The binder covers a mostly helical patch of the ferric uptake regulation protein from Pseudomonadota, a surface of mixed hydrophobic and polar side chains with a loop alongside. Nothing here is measured: the structures and all effects on binding are computed predictions.

Target: MSTTNAPTQATSPLDEIKNSGLKATGPRLKILEIFQKSQERHLSAEDVYRLLIQQESDVGLATVYRVLTQFEQAGLLRRSNFNNDKAIYELELGQHHDHLVCLDCGHVEEFFDPNIEKIQSNIATTKGYHLVDHALSLYGHCSKPDCCNKK

Starting 72-residue minibinder: PKVKRFEVEPGLFRLDDGREYWRVTFIISEYLSDEEMERKVRQEFGVQEDETVEIRVIERNPSEVKAYVFIN

The patch includes the target's helical Ala62, Thr63, Tyr65, Arg66, Thr69 and Gln73, and its loop residues Lys23 and Thr25. Each variant makes swaps in the incumbent, the best binder so far, and is compared with it.

Problem. The binder's strand residue Phe13 has no lasting target contact, and its loop residue Gln48 grazes the target's Thr25. What do F13K and Q48E do?

Solution. The variant is predicted to bind better and becomes the incumbent. Lys13 stays off the target, while Glu48 forms a salt bridge with target Lys23. That charge pairing may help, though neither swap is tested alone.

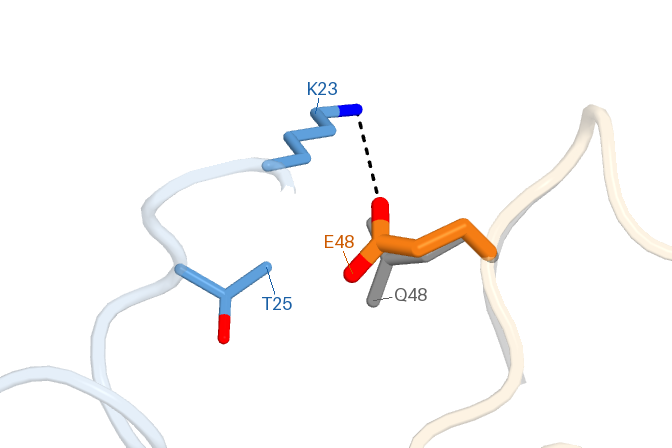
Q48E near target Lys23 and Thr25, with the old side chain gray, the new one orange and target residues blue. Only one of the repeated predictions is pictured each time, with dashes for its possible hydrogen bonds; the text counts only contacts that most of the models share.

Problem. In the binder's helix, Glu44 hydrogen-bonds through its backbone to target Thr63, and Phe45 rests on Ala62 and Arg66, its backbone bonding to the latter. Glu48 pairs with target Lys23. How do E44Q, F45Y and E48D fare?

Solution. They are predicted to weaken binding greatly and are dropped. No reliable bound arrangement emerges, so the cause could be the lost charge, added hydroxyl or shorter acid.

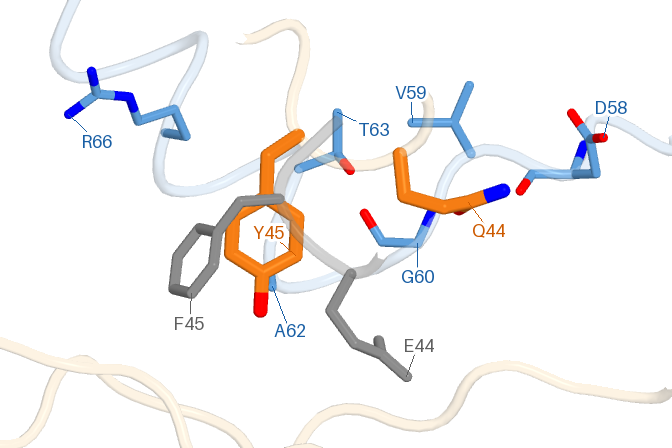
F45Y and E44Q near target Ala62, Thr63 and Arg66.

Problem. The binder's helical Val41 makes no steady contact with the target. What follows from V41A?

Solution. This variant is predicted to bind better and takes over as incumbent. Ala41 also stays clear, so contacts offer no explanation. Alanine favors helices more than valine does and may steady the one carrying Glu44 and Phe45.

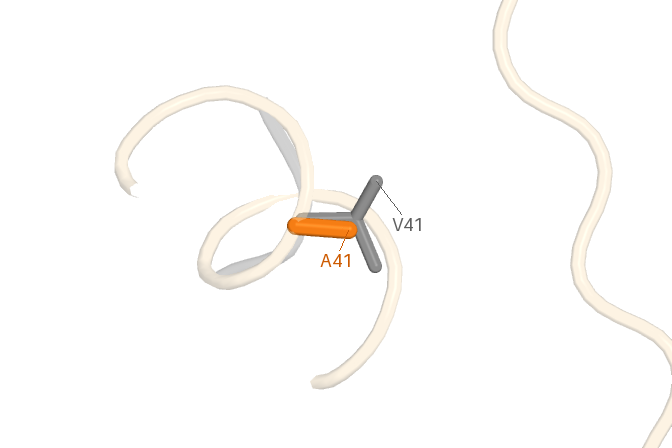
V41A, with no target residue near enough to draw.

Problem. Lys4, on the binder's first strand, has no regular target partner. What happens with K4E?

Solution. Predicted binding is essentially unchanged, and the incumbent stays. Glu4 finds no partner either, which probably explains why reversing the charge matters little.

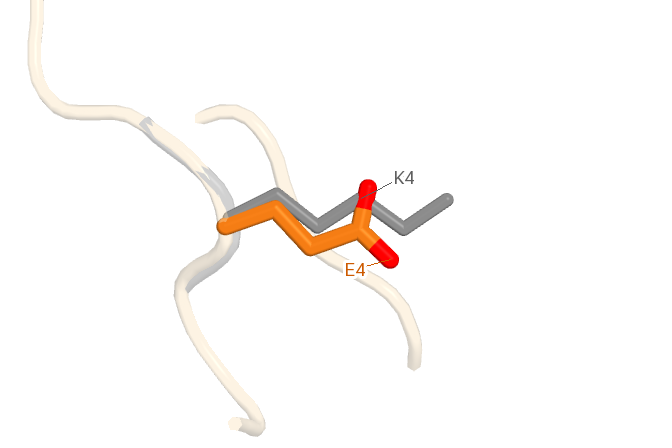
K4E, with no target residue close enough to show.

Problem. The binder's Glu44 bonds to target Thr63 through its backbone, and its loop residue Glu51 forms a salt bridge with target Arg66. What about E44Q with E51Q?

Solution. The variant is predicted to bind far worse and is discarded. Its placement on the target is uncertain. Losing negative charge near a basic surface may hurt, but the swaps cannot be separated.

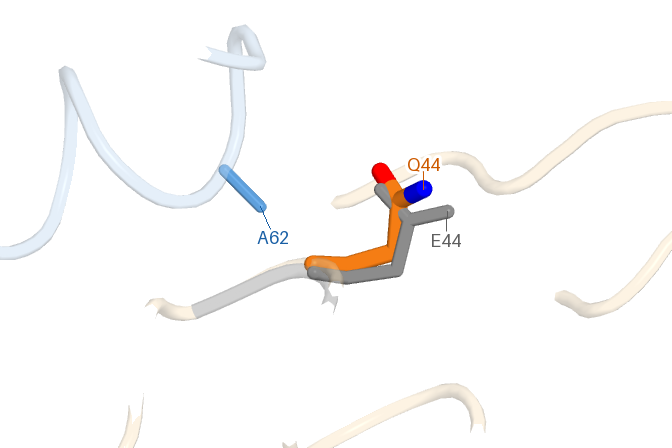
E44Q beside target Ala62.

Problem. The binder's Lys4 is off the interface, strand residue Val8 lies against target Ala62 and Tyr65, and loop residue Gly46 makes backbone hydrogen bonds to Thr63 and Arg66. What do K4E, V8P and G46S bring?

Solution. Together they are predicted to strengthen binding, and all pass into the new incumbent. Pro8 adds target Leu61 to valine's contacts. Ser46 gives up the Arg66 bond but keeps the backbone bond to Thr63, adding hydrogen bonding and packing there. Binder Glu48 stops packing on target Thr25, and Glu4 remains unengaged. Since K4E alone changed little, the proline's hydrophobic fit, the serine's hydroxyl or both probably account for the gain.

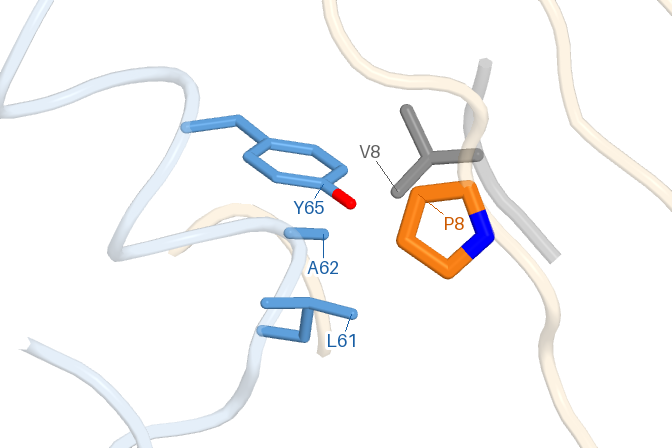
V8P with target Leu61, Ala62 and Tyr65.

Problem. The binder's Glu44 keeps its backbone bonds to target Thr63, while Glu48 now only brushes Thr25. Where do E44Y and E48A lead?

Solution. Binding is predicted to weaken sharply, so neither is kept. No dependable complex is modelled. Removing these acids may reduce attraction to the target, though their shares are unknown.

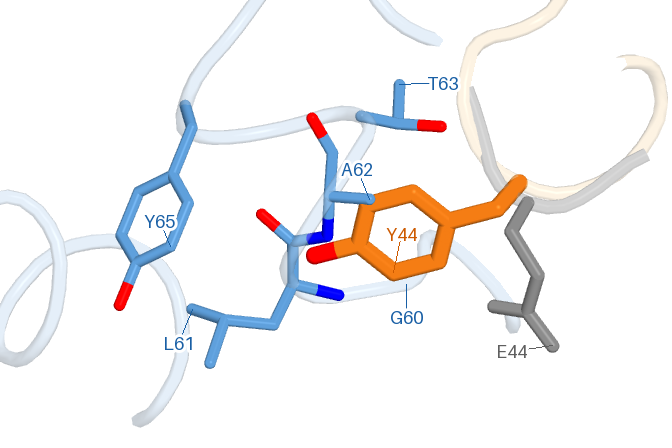
E44Y laid onto the earlier design's pose, near target Ala62, Thr63 and Tyr65.

Problem. The binder's Pro8 sits on target Leu61, Ala62 and Tyr65, and its strand residue Trp22 spans Tyr65, Arg66 and Thr69. How do P8I and W22F compare?

Solution. This variant is predicted to bind much worse and is set aside. Ile8 keeps proline's partners, but Phe22 reaches only Tyr65. Binder Pro10 also leaves Tyr65, and Ser46 loses its backbone bond to Thr63. The smaller ring probably covers too little of the helix, although Ile8 may contribute.

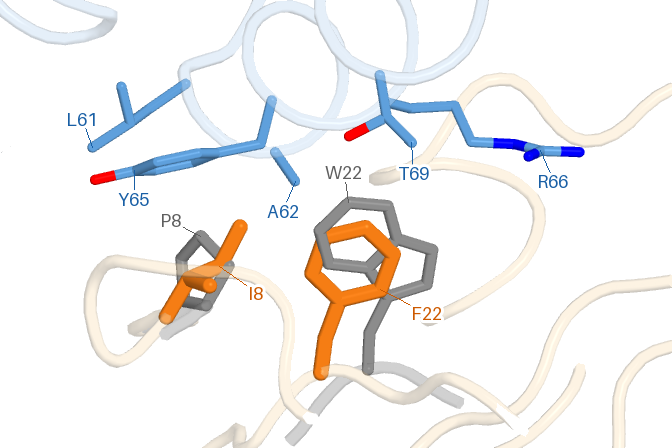
P8I and W22F with target Leu61, Ala62, Tyr65, Arg66 and Thr69.

Problem. With the binder's Trp22 across target Tyr65, Arg66 and Thr69, and Glu44 bonded to Thr63, what comes of W22Y and E44L?

Solution. The pair is predicted to weaken binding severely, and the incumbent stands. The binder has no trustworthy position on the target. Another smaller ring at 22 fits a need for tryptophan's breadth, but Leu44 could equally be responsible.

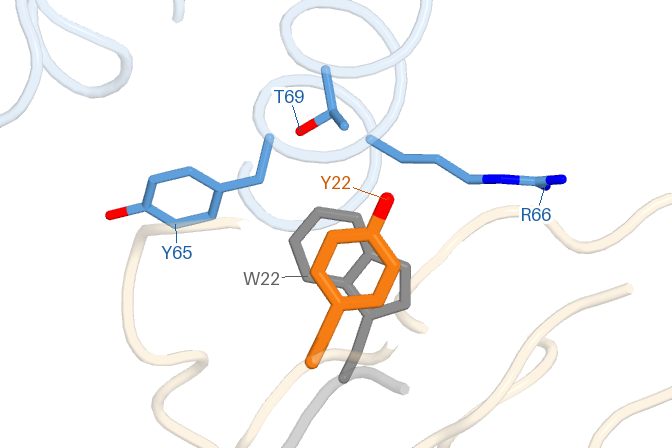
W22Y near target Tyr65, Arg66 and Thr69.

Problem. The binder's Ser46 nestles against target Thr63 and hydrogen-bonds to it, while loop residue Asp50 pairs with Lys23. What is the effect of S46T and D50A?

Solution. The variant is predicted to bind far worse and goes no further. Thr46 still touches and bonds to Thr63 but loses the backbone bond, and Ala50 has no partner. Threonine's branch may shift the loop, the missing salt bridge may matter, or both.

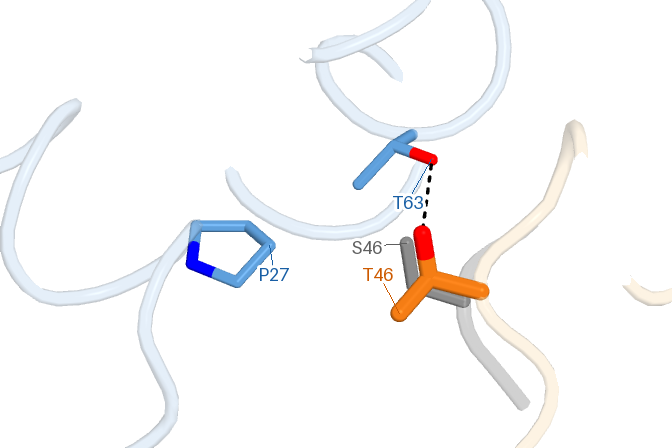
S46T with target Pro27 and Thr63.

Problem. The binder's Phe45 lies on target Ala62 and Arg66, and Glu51 pairs with that arginine. What do F45I and E51D do?

Solution. They are predicted to weaken binding heavily and are rejected. No credible docking remains to inspect. Isoleucine lacks a flat ring to lay against arginine and aspartate has less reach, so either may contribute.

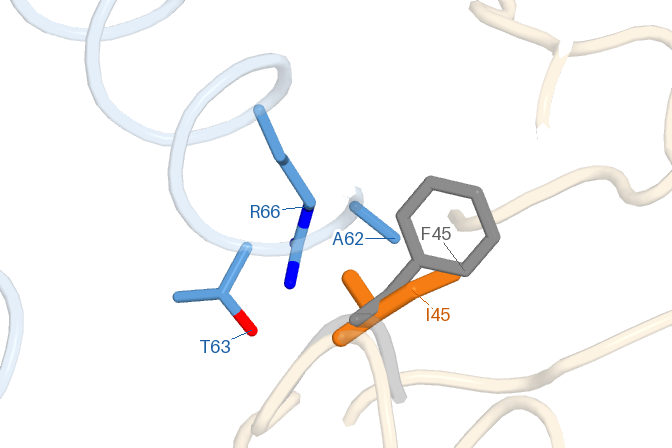
F45I laid onto the earlier design's pose, near target Ala62, Thr63 and Arg66.

Problem. The binder's Glu44 and Ser46 both hydrogen-bond to target Thr63. What happens under E44Y and S46W?

Solution. Far worse binding is predicted, and both are left behind. The modelled complex is unreliable. Large rings may crowd a place where the backbones approach closely.

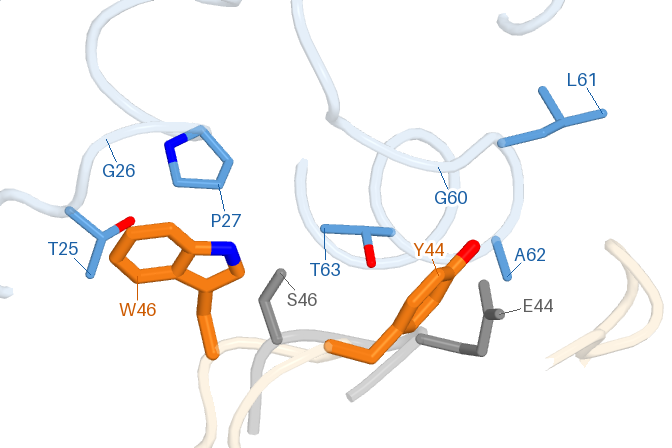
S46W and E44Y near target Thr25, Pro27, Ala62 and Thr63.

Problem. The binder's Glu44 holds target Thr63 through backbone atoms. How does E44V fare alone?

Solution. It is predicted to weaken binding drastically and is not retained. No convincing bound position is found. Glutamate's side chain thus appears to matter, perhaps through its charge or by supporting the end of the helix.

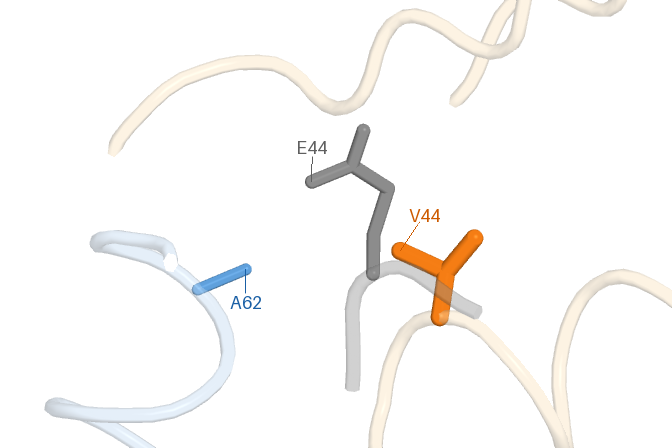
E44V beside target Ala62.

Problem. Starting again from binder Glu44 and its backbone bonds to target Thr63, what does E44W do?

Solution. The variant is predicted to bind worse, though less dramatically, and Glu44 stays. Trp44 preserves the backbone bonds, so the contacts do not explain the loss. Every replacement tried here removes the negative charge, making that a plausible common cause.

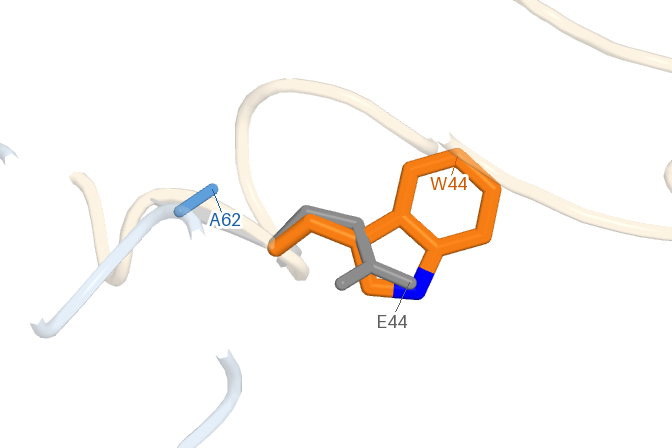
E44W beside target Ala62.

Problem. The binder's Glu51 forms a salt bridge with target Arg66. What follows from E51S?

Solution. Predicted binding holds about level, and the incumbent remains. Ser51 loses contact, but Arg66 gains a salt bridge from binder Glu48 and a backbone bond from Ser46. These neighbors probably compensate.

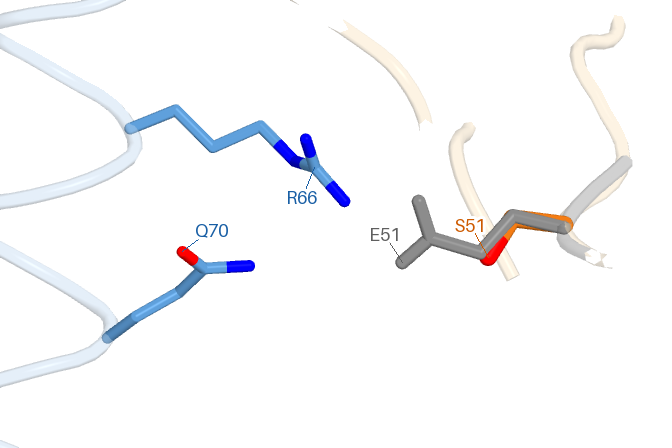
E51S near target Arg66 and Gln70.

Problem. The binder's loop residue Leu12 leans on target Thr69, and strand residue Glu20 skims Gln73. What about L12E with E20D?

Solution. The variant is predicted to bind much worse and is dropped. Glu12 touches and hydrogen-bonds to Thr69 and pairs with target Arg79, and Asp20 bonds to Gln73, but binder Trp22 loses target Tyr65. The new polar contacts, which compete with water, probably fail to repay the disturbed packing.

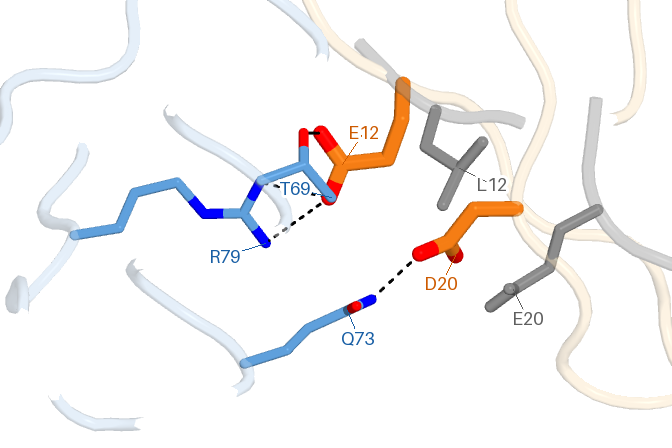
L12E and E20D with target Thr69, Gln73 and Arg79.

Problem. The binder's loop residue Glu9 makes only glancing contact with target Tyr65. What does E9L do?

Solution. Predicted binding hardly moves, so the swap is not adopted. Leu9 is just as peripheral, likely too exposed to gain from being hydrophobic. Binder Asp50 loses its salt bridge to target Lys23, suggesting that link can be spared.

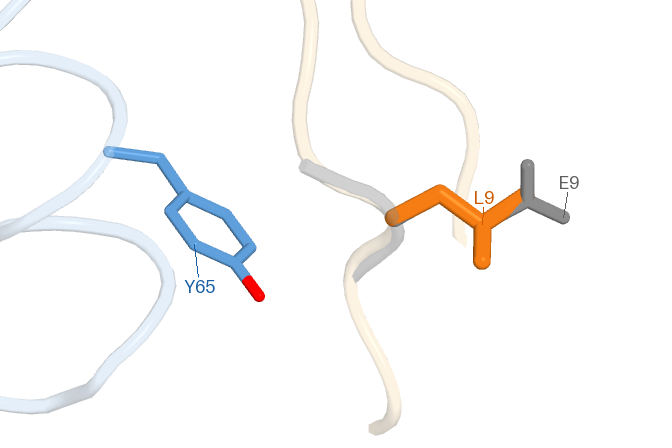
E9L beside target Tyr65.

The best design carries K4E, V8P, F13K, V41A, G46S and Q48E. It is predicted to bind far better than the start, with a confidently modelled interface.

Final sequence: PKVERFEPEPGLKRLDDGREYWRVTFIISEYLSDEEMERKARQEFSVEEDETVEIRVIERNPSEVKAYVFIN

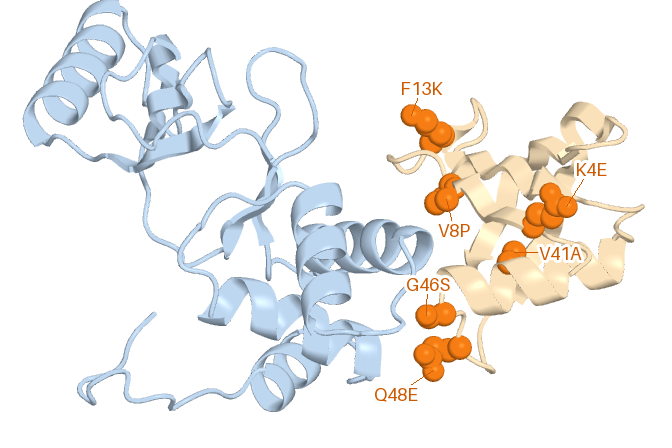
The final complex, with the target pale blue, the binder pale orange and side chains that differ from the start as orange spheres.

For this target, the predictions favor hydrophobic cover over Leu61, Ala62, Tyr65, Arg66 and Thr69. The binder supplies it with a broad Trp22 and an aromatic Phe45, supported by Phe6, Pro8, Pro10, Leu12 and Ile71. At target Thr63, they favor backbone hydrogen bonds from binder Glu44 and a small Ser46, with alanine at 41 in the adjoining helix. Acids in the binder's loop at 48, 50 and 51 suit target Lys23 and Arg66, although individual salt bridges appear negotiable.

The predictions argue most directly against replacing Glu44. From combined swaps, and so less certainly, they also discourage shrinking Trp22, altering Phe45, enlarging Ser46 or trading hydrophobic packing for extra polar contacts.